Tuning a nanobody against an ABC transporter ATPase

The nanobody in this study covered a mixed surface on an ABC transporter ATPase, where methionines and aromatic rings lay beside the long, positively charged side chains of lysine and arginine. The structures and binding outcomes described here all came from computation, and none has been measured.

The target sequence: MFTEYKNLPKNARVWIYQANREFTNKEVDFLSTKTQQFINSWTRHGDNLKGSFTIKYNQFLVLAVDESFNNVSGCSIDSSVHFVQQLQNDLNIDLMDKMNVTFKDNDTINLVKLSDFQKYAKENKITKDTIVFNNMVNTKEDFEQNWEVPAKDSWHNRFLV

The starting nanobody: QVQLQESGGGLVQSGGSLRLSCAASRNDFKMLFIGWYRQAPGNQRELVASIDFFDDTKYVDSVKGRFTISRDIAENTVYLQMNSLNPEDTAVYYCKGLFVNRVPMAEYWGKGTQVTVSS

The two are predicted to dock like this:
Amino acid sequence: MFTEYKNLPKNARVWIYQANREFTNKEVDFLSTKTQQFINSWTRHGDNLKGSFTIKYNQFLVLAVDESFNNVSGCSIDSSVHFVQQLQNDLNIDLMDKMNVTFKDNDTINLVKLSDFQKYAKENKITKDTIVFNNMVNTKEDFEQNWEVPAKDSWHNRFLV
Amino acid sequence: QVQLQESGGGLVQSGGSLRLSCAASRNDFKMLFIGWYRQAPGNQRELVASIDFFDDTKYVDSVKGRFTISRDIAENTVYLQMNSLNPEDTAVYYCKGLFVNRVPMAEYWGKGTQVTVSS
């Protein structure tokens, strides 16, 4: 059951899927249509989930569920993974490679493999103050406050010098 | 879901050694980072040692030279070799792992194992 993202509670559960490239405007329209259709059919044990999505920087698809309405299950999560896999096939894009790391450089979002991220940190091209995207955030509130943060305030801190 | 299982805790005399193990329940997950934390009564959990995907290790100063973290990728297990133990090392030891899978990445805690060092 689709609702507007802004109407979800602060404790809504979120999942962030980072693309390996920027979406085109046509692809954003496709993603929005397909994701709304998925959410309208998304269930736990035959009961509707109340959810939404948002797209950030034309590169991040965020799914969200109000668990006060109905909780997600392992089967619900598996169906969302299957949906995202289908999006990957439809757009010829990767949304699930967690070895891809994004960071900001002069307001441009860069994407590198984790090994290159660590190399750039050793070369001082990435620092503790470099803005990164913490895709581990799991609530709407945490996403709003702690997603786009300096590297020192994220799991990325491990890989800094 | 990943479950982490610690083992190897126990009672040991000062100057003794223990080897802790942290085994992950799933072998289809990649470990980007795993750390050993300890919590003495009345204190907060503190990081003791960590190892990452590139086998880079880090240690808190109080354990450098005495503790060694290592991993066995085939067994999906991380070890903490603790030598020259002293009573100040007495704590519950927990492993925490950052894992990659087909769902968004997540951190998981183990349930902990008690280490008691007698004088």
């Amino acid at each position: 059951m689709f609702t507007e993202y802004k109407n979800l509670p602060k404790n809504a559960r979120v999942w962030i899927y980072q693309a390996n490239r920027e979406f085109t405007n046509k692809e954003v329209d496709f993603l929005s249509t397909k994701t709304q259709q998925f959410i309208n059919s998304w269930t736990r044990h035959g009961d509707n989930l109340k959810g939404s999505f948002t797209i950030k920087y034309n590169q991040f698809l965020v799914l969200a569920v109000d668990e006060s309405f109905n909780n997600v299950s392992g089967c619900s999560i598996d169906s969302s993974v299957h949906f995202v896999q289908q999006l990957q096939n439809d757009l010829n894009i990767d949304l699930m490679d967690k070895m891809n790391v994004t960071f900001k450089d002069n307001d441009t979002i860069n994407l590198v493999k984790l090994s290159d991220f660590q190399k750039y940190a050793k070369e001082n091209k990435i620092t503790k103050d470099t803005i990164v995207f913490n895709n581990m955030v799991n609530t709407k509130e945490d996403f709003e406050q702690n997603w786009e943060v300096p590297a020192k305030d994220s799991w990325h801190n491990r890989f800094l010098v | 879901q990943v479950q982490l299982q610690e083992s190897g805790g126990g009672l040991v005399q000062s100057g003794g050694s223990l080897r802790l193990s942290c085994a992950a329940s799933r072998n289809d997950f990649k470990m980007l980072f795993i750390g050993w934390y300890r919590q003495a009564p009345g204190n907060q959990r503190e990081l003791v040692a960590s190892i990452d995907f590139f086998d880079d290790t880090k240690y808190v100063d109080s354990v450098k030279g005495r503790f060694t973290i290592s991993r066995d990728i085939a067994e999906n297990t991380v070890y903490l070799q603790m030598n020259s133990l002293n009573p100040e090392d007495t704590a519950v030891y927990y492993c925490k792992g950052l894992f990659v899978n087909r769902v968004p990445m997540a951190e998981y805690w183990g349930k902990g194992t008690q280490v008691t060092v007698s004088s």

Residues are numbered sequentially along each chain, without an antibody numbering scheme. At the start, the binder's CDR1 loop rested on target M99 and R158, its CDR2 loop spanned target M99, L114, S115, Q118, R158 and F159, and its CDR3 loop reached target W15, K98, M136 and W155. Every substitution was made in the binder, and each mutant was compared with its parent, the best design up to that point.

With F33W, in CDR1, the modelled complex seemed more tightly bound. Both rings packed against target R158, but the contacts around them shifted. Binder S50 and D52 let go of R158, D52 hydrogen-bonded to target Q118, binder D56 formed a salt bridge with target K122, and binder K58 reached the backbone of target L160. Tryptophan's broader face may suit the flat, charged end of arginine better. This mutant became the parent.

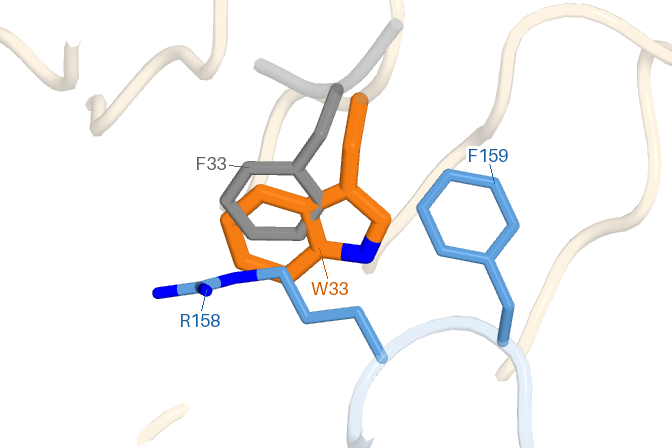
F33W beside target R158 and F159, with the old side chain gray, the new one orange and target residues blue. Only one of the repeated predictions is pictured each time, with dashes for its possible hydrogen bonds; the description keeps to bonds found in a majority of the models.

Next came D56P+K58D in CDR2, which was predicted to worsen binding greatly. In the parent, D56 engaged target Q118 and K122, while K58 hydrogen-bonded to the backbone of target R158 and L160. The mutant had no reliable bound arrangement. Proline constrains the backbone and aspartate cannot donate lysine's hydrogen bonds, so either could have been responsible.

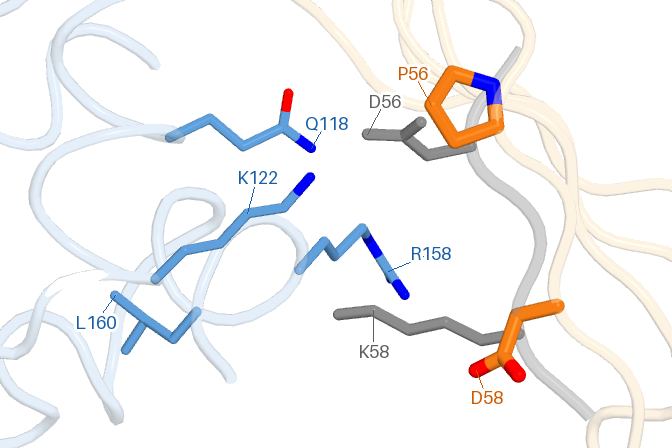
D56P+K58D with target Q118, K122, R158 and L160.

The CDR3 mutant R102S was computed to bind about as tightly as the parent. The arginine had formed a salt bridge with target D78, whereas the serine made a backbone hydrogen bond to target K98. Either the salt bridge contributed little or the new bond made up for it. The parent was kept.

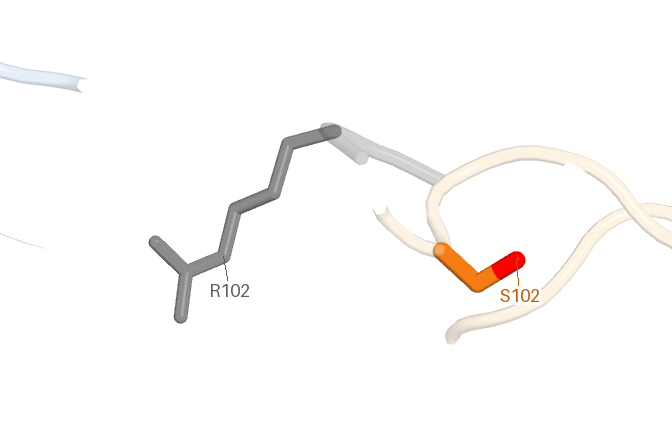
R102S, with the old binder laid onto the new pose and no target residue close enough to draw.

Following L32K+N101L, predicted binding was sharply reduced. L32 in CDR1 had rested on target M99, and N101 in CDR3 had only grazed target K98. The mutant could not be placed on the target with confidence. A charged lysine is a plausible misfit against methionine, but the two substitutions were not tested separately.

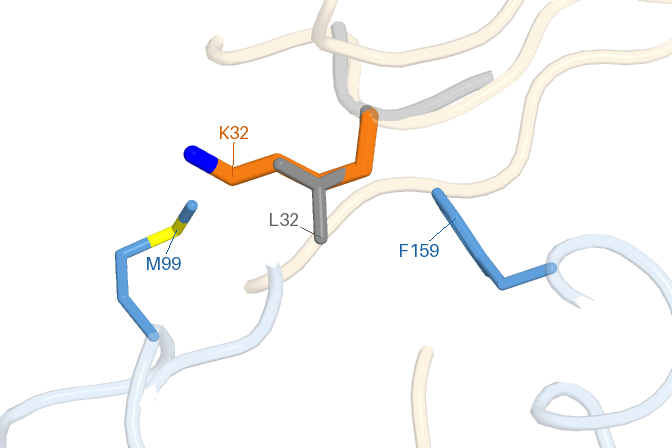
L32K near target M99 and F159, with the mutant laid onto the earlier design's pose.

The effect of E107I, in CDR3, was a large reduction in predicted binding. The glutamate had both packed on target M136 and formed a salt bridge with target R158, and isoleucine kept only the packing. Binder K58 also lost its bond to the R158 backbone, and a new contact between binder L32 and target L114 did not compensate. This suggested that a negative charge here helped hold the arginine.

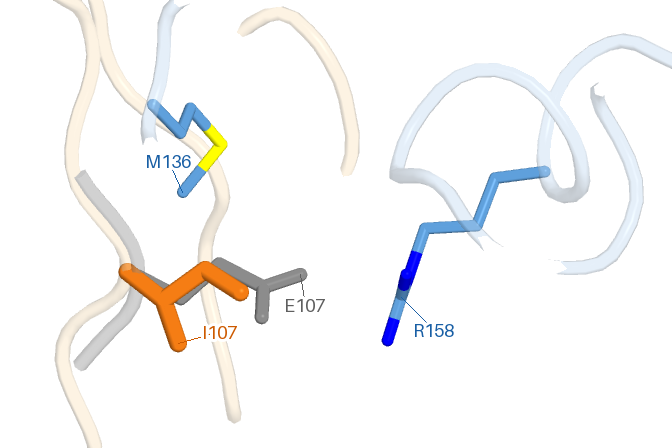
E107I with target M136 and R158.

With F53I, in CDR2, the modelled complex appeared more tightly bound. The phenylalanine had packed on target M99, while the isoleucine had no consistent contact with the target in this model, so the contacts did not explain the gain. The mutant became the parent, now carrying F33W+F53I.

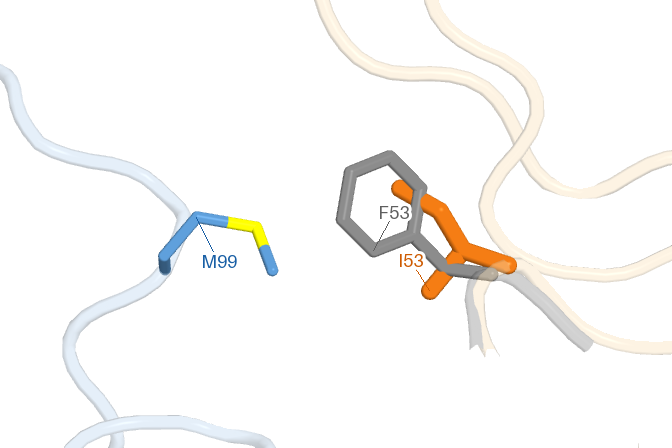
F53I beside target M99.

The pair W33Q+F54L was predicted to make binding much worse. W33 had lain against target R158, and F54 in CDR2 against target L114, S115 and Q118. With both rings removed, no dependable pose emerged. The smaller side chains probably covered these surfaces poorly, although the loss could not be divided between them.

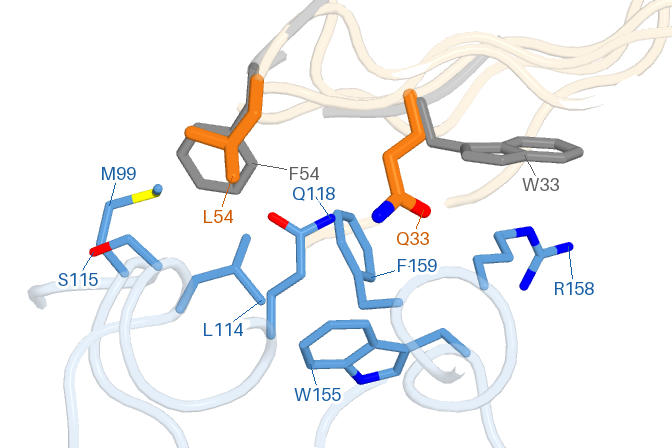
W33Q+F54L laid onto the earlier design's pose, with target M99, L114, S115, Q118, W155, R158 and F159.

The CDR3 mutant L98D was computed to be a far looser binder than the parent. The leucine had packed on target M136 and W155, and the aspartate instead formed a salt bridge with target R158. Meanwhile binder E107 lost both its own bridge to R158 and its packing on M136, and binder D56 lost target K122. The new charge seems to have given up hydrophobic packing only to compete for an arginine that already had a partner.

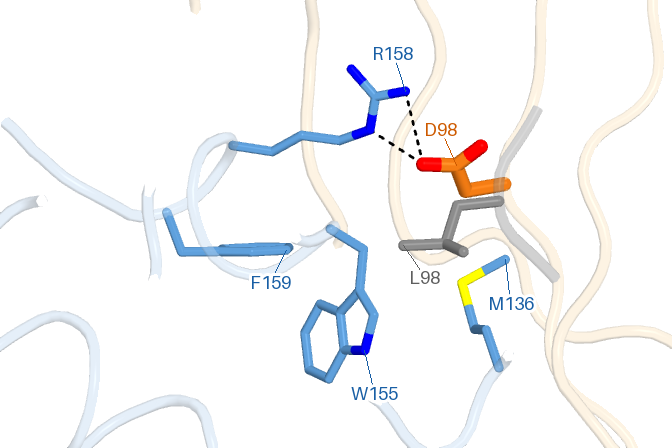
L98D with target M136, W155, R158 and F159.

Following V103A+P104Q, in CDR3, predicted binding was greatly enhanced. V103 had brushed target I77, V81 and K98, and the alanine brushed these along with W15 and Y17. P104 had packed on target W15, whereas the glutamine only lightly touched target R13 and K98. Binder R102 gained packing on target M96, and binder L98 lost M136. Such modest changes hardly explained the size of the gain; a smaller side chain and the loss of a rigid proline may have let the loop settle differently. Both substitutions joined the parent.

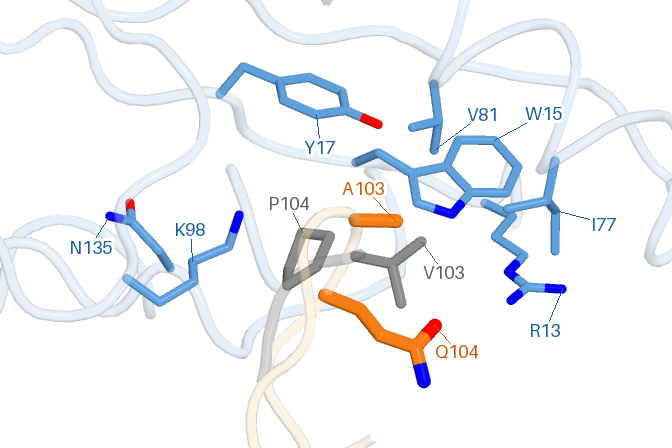
V103A+P104Q with target R13, W15, Y17, I77, V81, K98 and N135.

The predicted effect of D52N+K96R was neutral. In CDR2, asparagine preserved the aspartate's hydrogen bond to target Q118 and its packing on F159. In CDR3, arginine left a positive charge near target R158, just as lysine had. Binder F54 and D56 lost their contacts with Q118, while binder L32 and L98 gained hydrophobic packing. These changes may have balanced out, and the parent stayed.

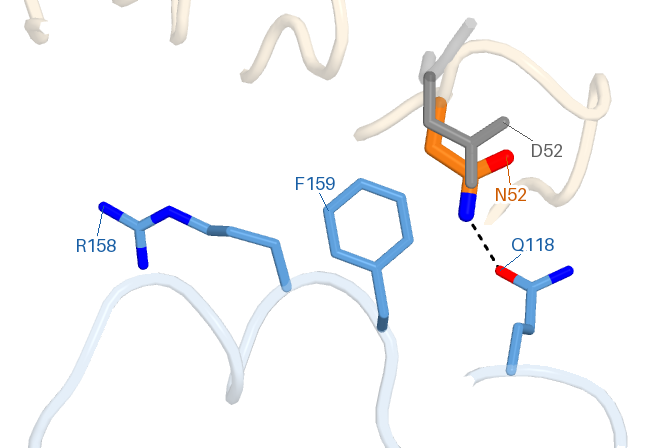
D52N with target Q118, R158 and F159.

With A103I, the modelled complex seemed about as tightly bound as before. Isoleucine turned alanine's light touches into real packing on target I77 and V81, and binder L32 gained contacts, but binder R102 lost its backbone hydrogen bond to target K98. The substitution was not kept. Since a larger residue was tolerated here, small size at 103 was an unlikely explanation on its own for the earlier gain.

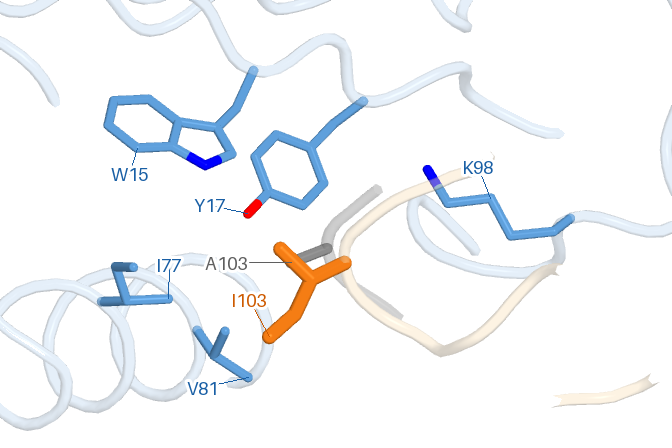
A103I with target W15, Y17, I77, V81 and K98.

The combination K58D+N101Q was predicted to worsen binding. Aspartate lost the lysine's hydrogen bonds to the backbone of target R158 and L160 and found no lasting replacement. Glutamine grazed target K98 much as asparagine had, though neighbouring binder R102 lost its bond to that residue. K58D was the likelier cause, since backbone carbonyls need a donor, but it was never tested alone.

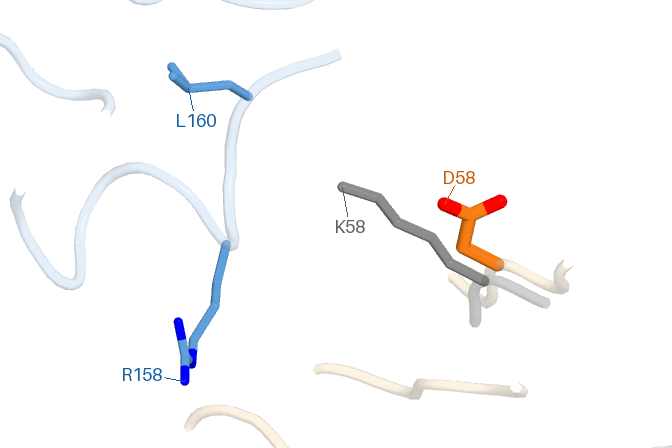
K58D with target R158 and L160.

The mutant D56Q was computed to hold the target about as well as the parent, and was set aside. The hydrogen bond to target Q118 and the salt bridge with K122 both faded to glancing contacts, while binder F54 exchanged Q118 for target M99. The salt bridge thus looked dispensable, perhaps because water competes well for such charges.

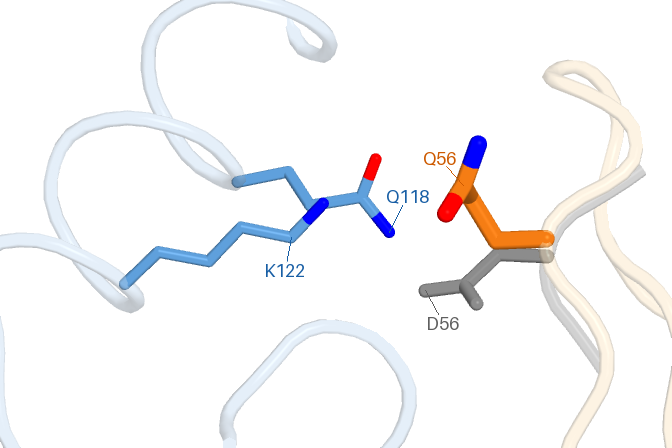
D56Q with target Q118 and K122.

Following D52L+L98V, predicted binding was essentially unaltered, so the parent remained. Leucine at 52 kept the packing on target F159 but could not hydrogen-bond to Q118. Valine at 98 packed on target M136, where leucine had packed on W155. Binder L32 and I53 gained packing, and binder K58 lost its bond to target L160. Unlike aspartate, valine kept position 98 hydrophobic, which may be why it was tolerated in this pair.

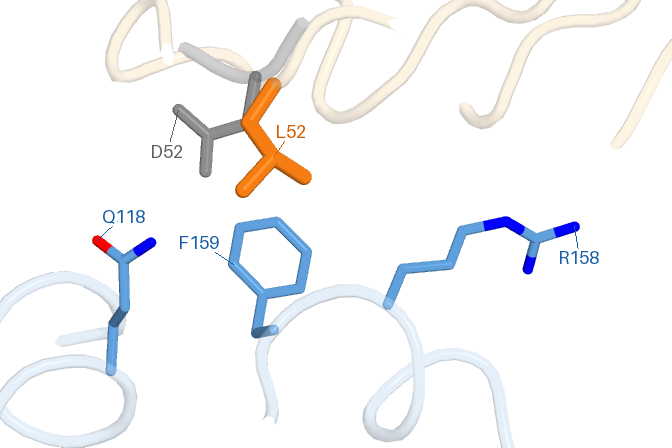
D52L with target Q118, R158 and F159.

The effect of F54H+M105V was a steep fall in predicted binding. F54 had covered target L114, S115, Q118 and F159, and the more polar histidine retained only S115. In CDR3, M105 had packed on target M136 and W155, whereas the shorter valine touched M136 and K98. Binder R102 also lost its bond to target K98. Both substitutions gave up packing against an aromatic ring, and either might have caused the fall.

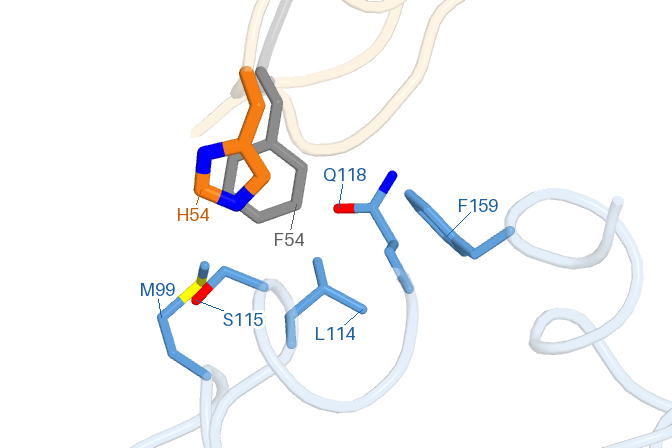
F54H with target M99, L114, S115, Q118 and F159.

With the reversion W33F, the modelled complex seemed more loosely bound. Phenylalanine still packed on target R158, but binder D52 lost its hydrogen bond to target Q118, and binder D56 and E107 lost their salt bridges to target K122 and R158. Extra packing by binder L32 and L98 did not make up the difference. Tryptophan was therefore favored in two backgrounds, possibly because it helped position the surrounding contacts.

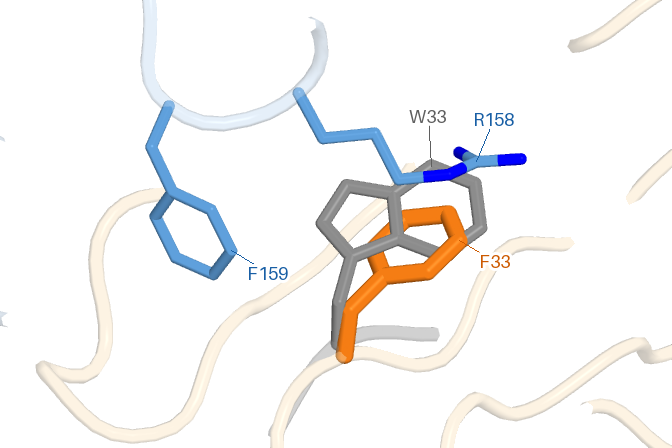
W33F with target R158 and F159.

The substitution D52T was predicted to leave binding much as it was, and was not carried forward. Threonine packed on target F159 but dropped the hydrogen bond to Q118. Binder F54 also lost Q118, while binder L32 gained target L114. Together with the asparagine and leucine mutants, this suggested that position 52 needed neither its charge nor that hydrogen bond.

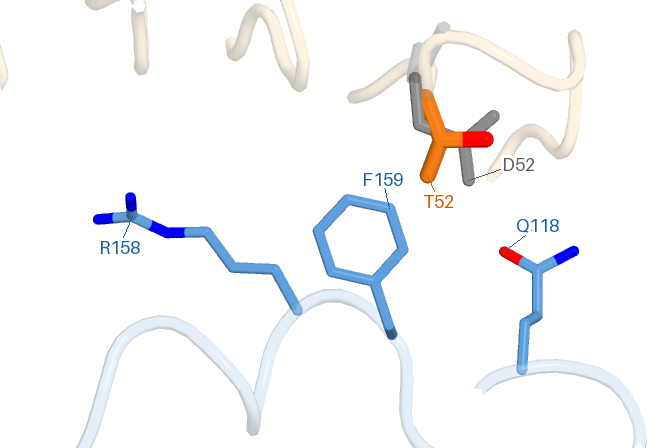
D52T with target Q118, R158 and F159.

The mutant K58R was computed to bind about as tightly as the parent, which was retained. Lysine had bonded to the backbone of both target R158 and L160. Arginine kept the L160 bond, and binder R102 picked up packing on target V81. Either long, positive donor appeared able to serve here.

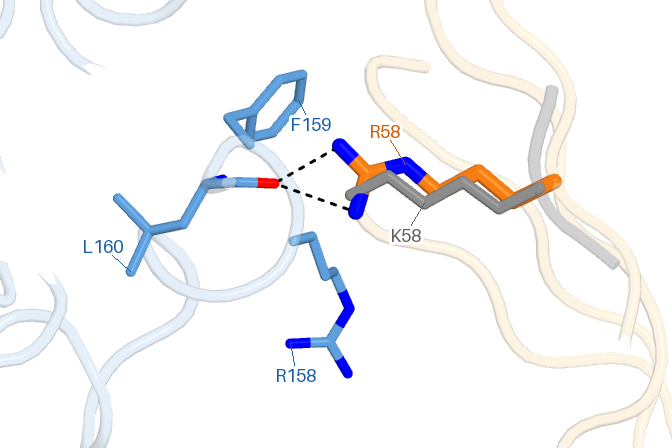
K58R with target R158, F159 and L160.

The best design overall was F33W+F53I+V103A+P104Q, which was predicted to bind far better than the starting nanobody. Its interface was modelled with confidence, and in that model binder I53 did pack on target M99.

The final sequence: QVQLQESGGGLVQSGGSLRLSCAASRNDFKMLWIGWYRQAPGNQRELVASIDIFDDTKYVDSVKGRFTISRDIAENTVYLQMNSLNPEDTAVYYCKGLFVNRAQMAEYWGKGTQVTVSS

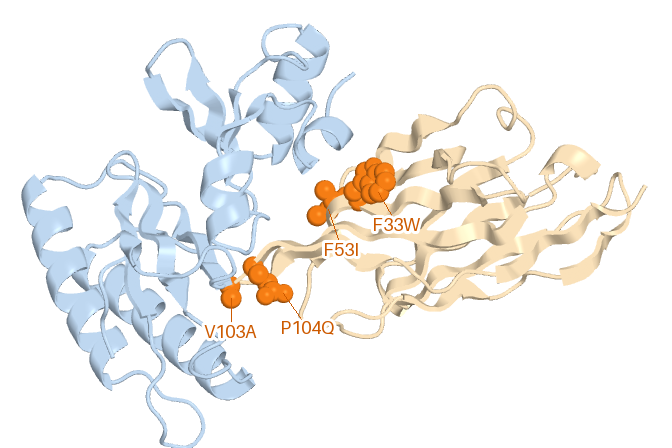
The whole final complex, with the target pale blue, the binder pale orange and the side chains that differ from the start shown as orange spheres.

The predictions favored a binder that surrounds target R158, with tryptophan at 33 against its side chain, glutamate at 107 pairing with its charge, and lysine or arginine at 58 bonding to the nearby backbone. They also favored hydrophobic cover on the neighbouring patches: binder F54 over target L114, S115, Q118 and F159, and binder M105 with a nonpolar residue at 98 over target M136 and W155. The evidence for F54 and M105 came only from paired substitutions. Isoleucine was preferred to phenylalanine at 53, and alanine with glutamine to valine with proline at 103 and 104, for reasons the contacts left unclear.

Binder positions 52, 56, 102 and 103 tolerated some alternatives without a predicted gain. What the predictions advised against was placing an acid in the hydrophobic site at 98, swapping the acid at 107 for a hydrophobic residue, or shrinking the ring at 33. Aspartate at 58, proline at 56, lysine at 32 and leucine at 101 also deserve caution, though each appeared only alongside another substitution.